Binding a VapC toxin family ribonuclease with an antibody Fv

This site poses a problem of mixed chemistry: hydrophobic side chains that favor burial lie among charged groups, amides and exposed backbone that need polar partners. The target is a VapC toxin family PIN domain ribonuclease from Planctomycetia.

Target sequence: MRLLLDTNRYGDVVNRDREVIERLQVATEVWLPLVVLGEIRAGFALGSRRSKNERRLAEFLQFQGVGVLLPDEETARHYAEIAADLRRQGSPIPTNDIWIAAQALQHNLTLDTRDEHFRKVPGLKLWKA

Starting Fv: VH: EVQLQQSGPELVKPGASVKISCKASGYTIVRDLINWMKQSPEKSLEWIGEINLVRGVTTDNQKFKAKATLTVDKSSSTAYMQLKSLTSEDSAVYYCARNPMFYWGQGTSVTVSS VL: DIVLTQSPASLAVSLGQRATISCRASESVFKFNKERFQWYQQKPGQPPKVLIYAASYLDSGVPARFSGSGSGTDFSLNIHPVEEDDIAMYFCQQTVKYPYTFGGGTKLEIK

Co-folded model of the target and the binder:
Amino acid sequence: MRLLLDTNRYGDVVNRDREVIERLQVATEVWLPLVVLGEIRAGFALGSRRSKNERRLAEFLQFQGVGVLLPDEETARHYAEIAADLRRQGSPIPTNDIWIAAQALQHNLTLDTRDEHFRKVPGLKLWKA
Amino acid sequence: EVQLQQSGPELVKPGASVKISCKASGYTIVRDLINWMKQSPEKSLEWIGEINLVRGVTTDNQKFKAKATLTVDKSSSTAYMQLKSLTSEDSAVYYCARNPMFYWGQGTSVTVSS
Amino acid sequence: DIVLTQSPASLAVSLGQRATISCRASESVFKFNKERFQWYQQKPGQPPKVLIYAASYLDSGVPARFSGSGSGTDFSLNIHPVEEDDIAMYFCQQTVKYPYTFGGGTKLEIK
């Protein structure tokens, strides 16, 4: 199982959500999109536990099979197709969510999210969708 | 805070077995894995293997497969390493470390005396 | 197995000077967009302590006089300025693939 996490799911890992943790025990790949890493760290910068939170993120990224997923020009092509399709549907989603969905489609990853916005993206694999 | 507490020093005779414990407190963010290392008197470090504290699944270094057996007691969050058929070459300090290996136990000295 | 060749085996440096320790891997340690490579410090009678993870990131509480560099197969640990507290063994480690392996170690002394 090859997973892509959004910001809320990383939060669920930190909060030790049982089902999320069990899923990560068996996943062969766990990816954080770069935009998700940015959102996580923006939260650290606003809080009072930045050093502790950065250490926790460092530990997460150090596990075997866990990494940060960088966008490229092919990601931008997926982004454009998703954005156009959602506009035609009249169902816009936040810009960062389009980037997350684009990376999931590009790399054929299962997106692990609580956000129902992603159900509107054609062809996107969602965990328990 | 994450801590690892290992069992105390062992003085044993050749041919015997020893079982070293590593009790974990706290939690890790992704997988609850304990790694085992041997540090020889010459100071070299060798990875023996790792065990999942929850699932009991191991990944072993083939070099140590006949020497070391890794087990876990899930209820006490304690990993064990059994070393068998001890020789003087097994005299070393043995460490456990919790993945991603930022947290190490204090070490367990094993001395095999003739 | 990935062999880590660490050099020198021992190094004597004057206080305030620079110490440089090298580690070469027999294969790339880059995977999942990070160097799966660490530096450890071990003082006498103590377990190893991580100084640097992912080749160049300082662990929390490690003084800024420690730095790591390199990528792929060639890595360096720098200590500048060297202080008395730095007398220790230093080890490199890869965690890119099983079995995990360590360099042979470098003993740092003050001359």

All structures and binding effects here are computed, not measured, and may be mistaken. Binder residues are marked HC (heavy chain) or LC (light chain) and numbered sequentially along each chain; unprefixed residues are the target's. Each variant is built on and compared with the running best, initially the starting Fv.

Q: What does HC R31F do in CDR-H1?

A: The ranking hardly moves, so the substitution is dropped. Arginine hydrogen-bonds to the backbone of L24, A27 and Q64, whereas phenylalanine lies against L24, Q25, F63 and V66. Hydrophobic contact seems to repay the lost bonds.

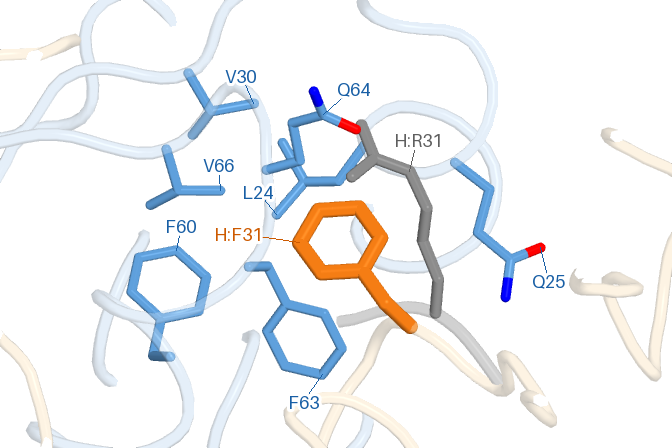
HC R31F near L24, Q25, F63 and V66, with the old side chain gray, the new one orange and target residues blue. These views use one predicted model apiece and draw its polar contacts as dashes; a bond that most other predictions lack is treated as absent in the text.

Q: How does HC Y27M + HC N99D fare?

A: The modelled interaction is essentially unchanged, and neither is kept. Methionine takes over tyrosine's contact with R16, suggesting that the ring is dispensable. In CDR-H3, aspartate only grazes F63, which asparagine rested against.

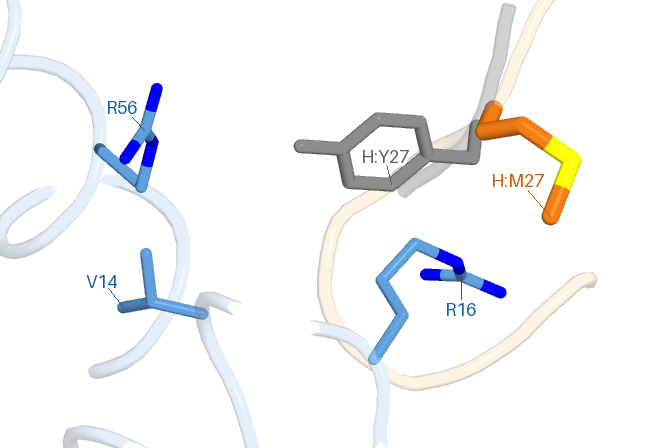
HC Y27M beside V14, R16 and R56.

Q: What follows from HC V54D in CDR-H2?

A: It is expected to enhance affinity and becomes the running best. Valine had no lasting contact, while aspartate hydrogen-bonds to Q25. A carboxylate is a good acceptor for a glutamine amide, which plausibly explains the gain.

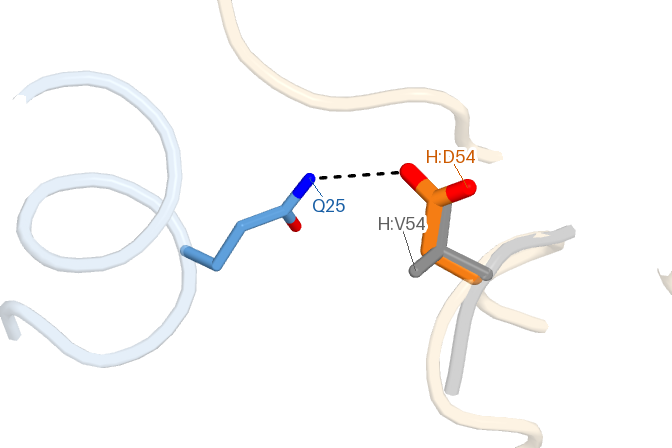
HC V54D with Q25.

Q: What about HC T28I + HC I29P + HC R31F + LC Y57K?

A: This variant ranks higher, and all its substitutions carry forward. HC I28 rests against R16 and bonds to it through the backbone, where threonine had lost touch. Proline gives up isoleucine's contacts with Y10, V13, R56 and F60, but HC V30 now reaches V13. HC F31 meets L24, Q25 and F63, while LC position 57 stays out of contact. CDR-H1 may sit better overall, though no substitution can be credited individually.

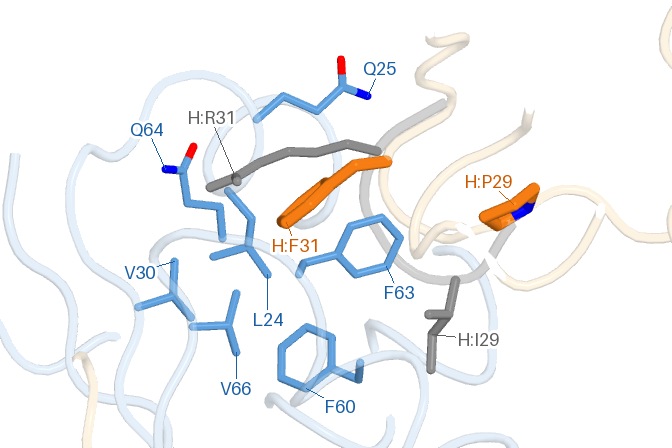
HC R31F and HC I29P with target residues including L24, Q25, F60 and F63.

Q: How does HC F102N + HC Y103W + LC N33S + LC Y100W compare?

A: It ranks far lower and is discarded. LC S33 keeps the bond to the V68 backbone but loses L70, and LC W100 still meets Q64. In CDR-H3, tryptophan finds no partner and asparagine forfeits most of phenylalanine's contact with E59 and Q62. LC Q38 also loses its bond to Q62, so a poorer fit along that helix may be responsible.

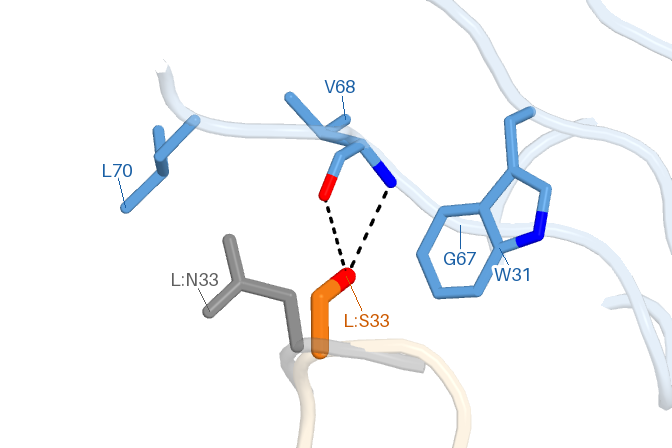
LC N33S near W31, G67, V68 and L70.

Q: What is the effect of HC F102Y alone?

A: The calculation disfavors it, and phenylalanine stays. Tyrosine retains contact with E59 but loses Q62. Its added hydroxyl gains no hydrogen bond and may shift the ring away.

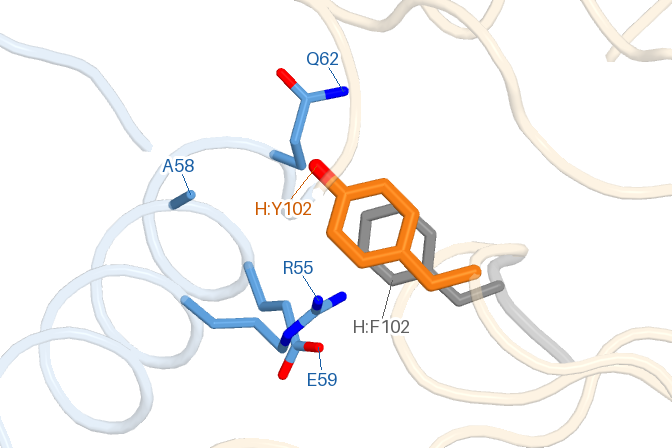
HC F102Y beside R55, A58, E59 and Q62.

Q: Where does HC I28P + HC R55T + HC N99S + LC K34R rank?

A: It comes out about level, leaving the running best in place. Proline still touches R16, without the backbone bond, and threonine loosens the contact with Q25. Serine just brushes F63, while arginine lies along L61 as lysine did. These changes appear tolerable together.

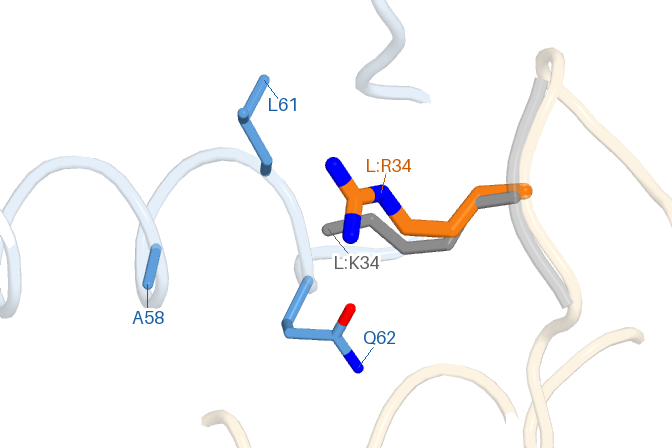
LC K34R near A58, L61 and Q62.

Q: What happens with LC F32Y + LC D59A?

A: The modelled interaction gets weaker, so both are dropped. In CDR-L1, tyrosine keeps W31, G65 and V66 but loses E29. In CDR-L2, alanine cannot form aspartate's salt bridge with R55. The missing charge pair is a likely cost, though it is not tested alone.

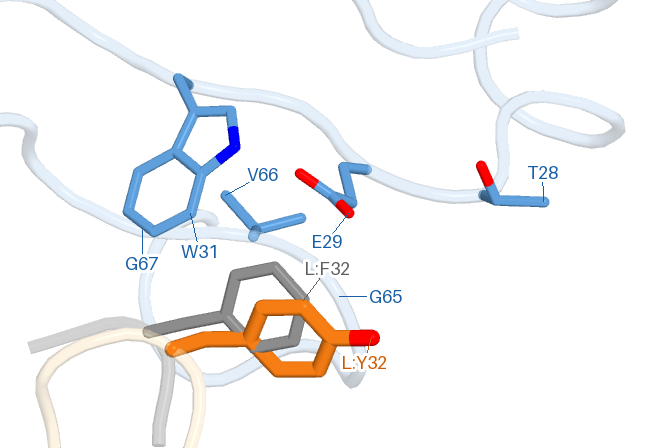
LC F32Y with E29, W31, G65 and V66.

Q: What comes of HC F31M + HC P100A + LC N33M + LC K34Y?

A: Predicted affinity falls sharply, and the variant is set aside. HC M31 loses L24, and alanine keeps only Q62 where proline also covered E59 and F63. LC M33 trades the bond to V68 for contact with W31, while LC Y34 still meets L61. Thinner coverage around F63 and the lost bond could both contribute.

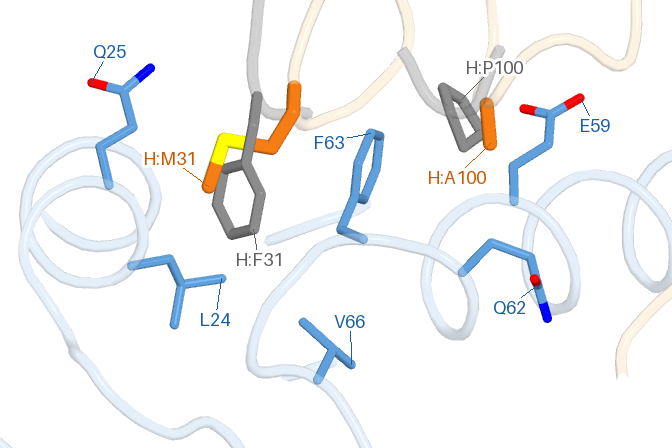
HC F31M and HC P100A near L24, Q25, E59, Q62 and F63.

Q: And HC F31L + HC F102T + HC Y103R + LC R36K?

A: This combination is strongly disfavored by the calculation and goes no further. Leucine holds only F63, and neither new CDR-H3 residue engages the target. LC R36 bonded to the backbone of L61, Q62, F63 and V66; lysine misses Q62. Arginine's broad guanidinium probably suits these clustered carbonyls better, but the losses cannot be separated.

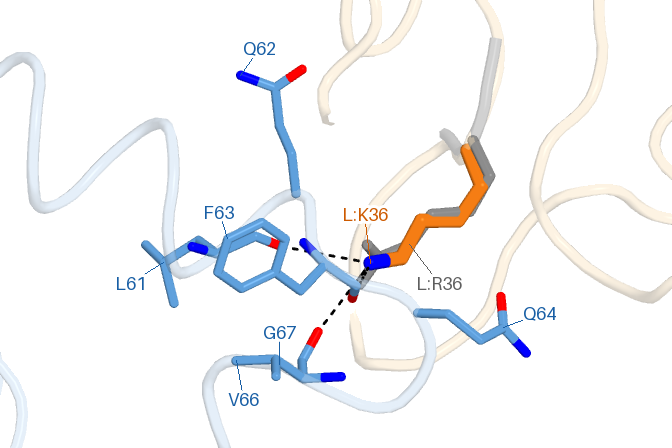
LC R36K beside the target segment from L61 to G67.

Q: What does HC D54Q do?

A: It is expected to reduce affinity, so aspartate remains. By now aspartate only skims Q25, and glutamine makes no stable contact. Since valine also ranked lower, a short acidic side chain seems preferred, although so faint a contact does not fully explain why.

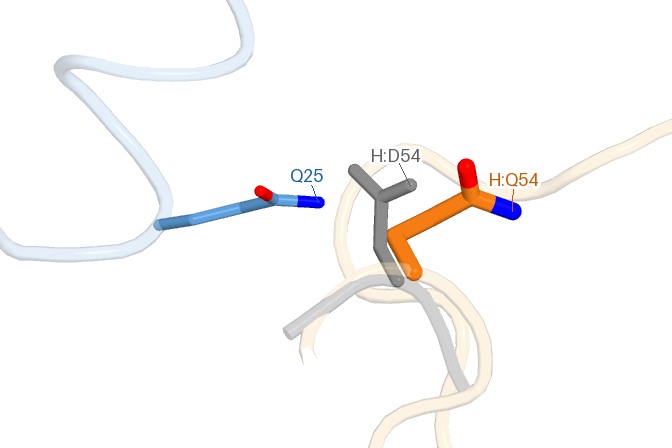
HC D54Q with Q25.

Q: How does HC N99V + HC Y103M + LC V96T + LC Y100D perform?

A: The modelled interaction becomes much weaker, and nothing is retained. Valine gains contact with F63, but methionine loses tyrosine's light touch on R55. In CDR-L3, threonine preserves the backbone bond to Q64, while aspartate largely withdraws from it. Contacts elsewhere with R16, E59 and L61 disappear, suggesting a disturbance across several loops.

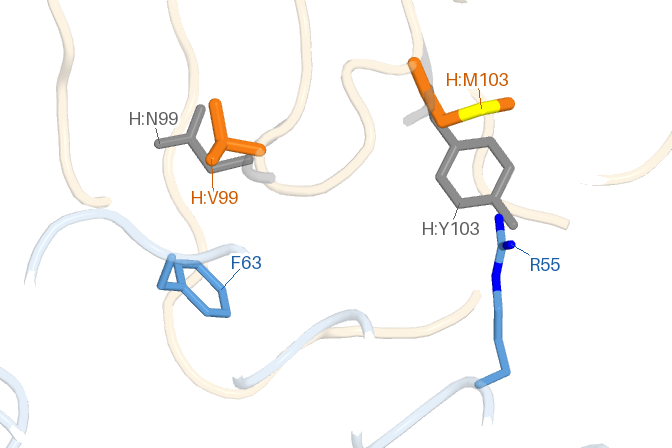
HC N99V and HC Y103M near R55 and F63.

Q: What results from HC N52T + HC N99M + LC D59Q + LC K97N?

A: It ranks far below the running best, which stands. Methionine reaches F63, but CDR-H2 slips away from Q25, and neutral glutamine loses the salt bridge to R55. LC position 97 remains marginal at Q64. As with LC D59A, losing the charge accompanies a decline without being its proven cause.

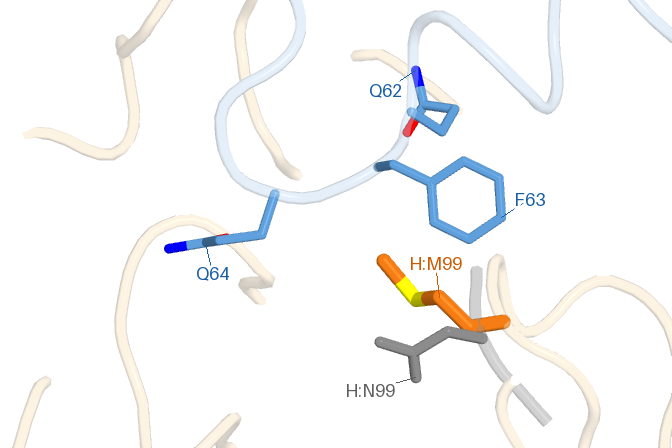
HC N99M near Q62, F63 and Q64.

Q: What is the outcome of HC V57T + LC V96A?

A: The calculation favors this pair, making it the running best. HC position 57 is out of contact either way, and alanine loses the backbone bond to Q64. HC M101 settles against E59 and Q62 as HC F102 leaves E59 and LC Y53 leaves A58 and Q62. The contacts offer no clear explanation beyond this rearrangement.

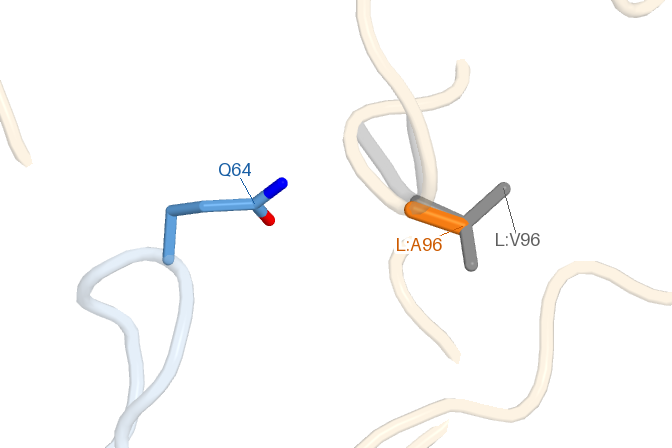
LC V96A with Q64.

Q: How does HC F31L + LC N33M + LC K34W + LC Y98S turn out?

A: It ranks much lower and is not adopted. Leucine keeps phenylalanine's partners, methionine adds V68, and tryptophan exchanges lysine's bond to the L61 backbone for one to Q62. Serine loses tyrosine's contact with Q64. Elsewhere, HC N52 stops bonding to Q25 and CDR-H3 rearranges around E59. The new contacts apparently fail to offset these losses.

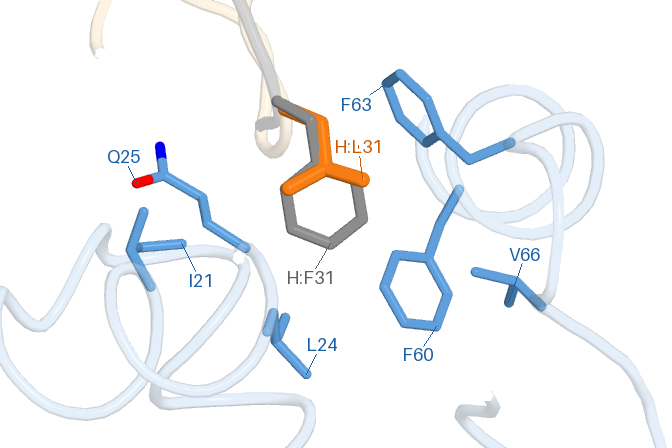
HC F31L near L24, Q25, F60 and F63.

The best design overall carries HC T28I + HC I29P + HC R31F + HC V54D + HC V57T + LC Y57K + LC V96A. It ranks far above the start, with a confidently predicted interface.

Final Fv: VH: EVQLQQSGPELVKPGASVKISCKASGYIPVFDLINWMKQSPEKSLEWIGEINLDRGTTTDNQKFKAKATLTVDKSSSTAYMQLKSLTSEDSAVYYCARNPMFYWGQGTSVTVSS VL: DIVLTQSPASLAVSLGQRATISCRASESVFKFNKERFQWYQQKPGQPPKVLIYAASKLDSGVPARFSGSGSGTDFSLNIHPVEEDDIAMYFCQQTAKYPYTFGGGTKLEIK

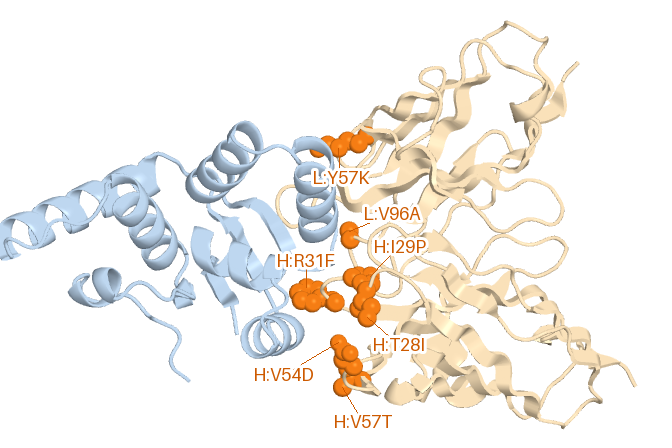
The final complex, with the target pale blue, the binder pale orange and side chains that differ from the start as orange spheres.

For this target, the predictions favor hydrophobic cover around F63 from HC V30, HC F31 and HC P100, with HC M101 against E59 and Q62. LC F32 supplies a ring beside W31 and V66, and HC I28 bonds to R16 through its backbone. The favored polar partners are LC R36 and LC K34 for the backbone around L61, LC Q38 for Q62, acidic LC D59 for R55, and HC N52 for Q25, with aspartate nearby at HC position 54.

The clearest changes to avoid are HC F102Y and HC D54Q, each disfavored alone. Evidence from combinations also argues against neutralizing LC D59, shrinking HC P100, replacing HC Y103 or crowding CDR-L1 with bulky hydrophobic residues. Extra contact with F63 from HC position 99 does not rescue the variants that gain it, so the predictions favor preserving the polar pairings alongside the hydrophobic cover.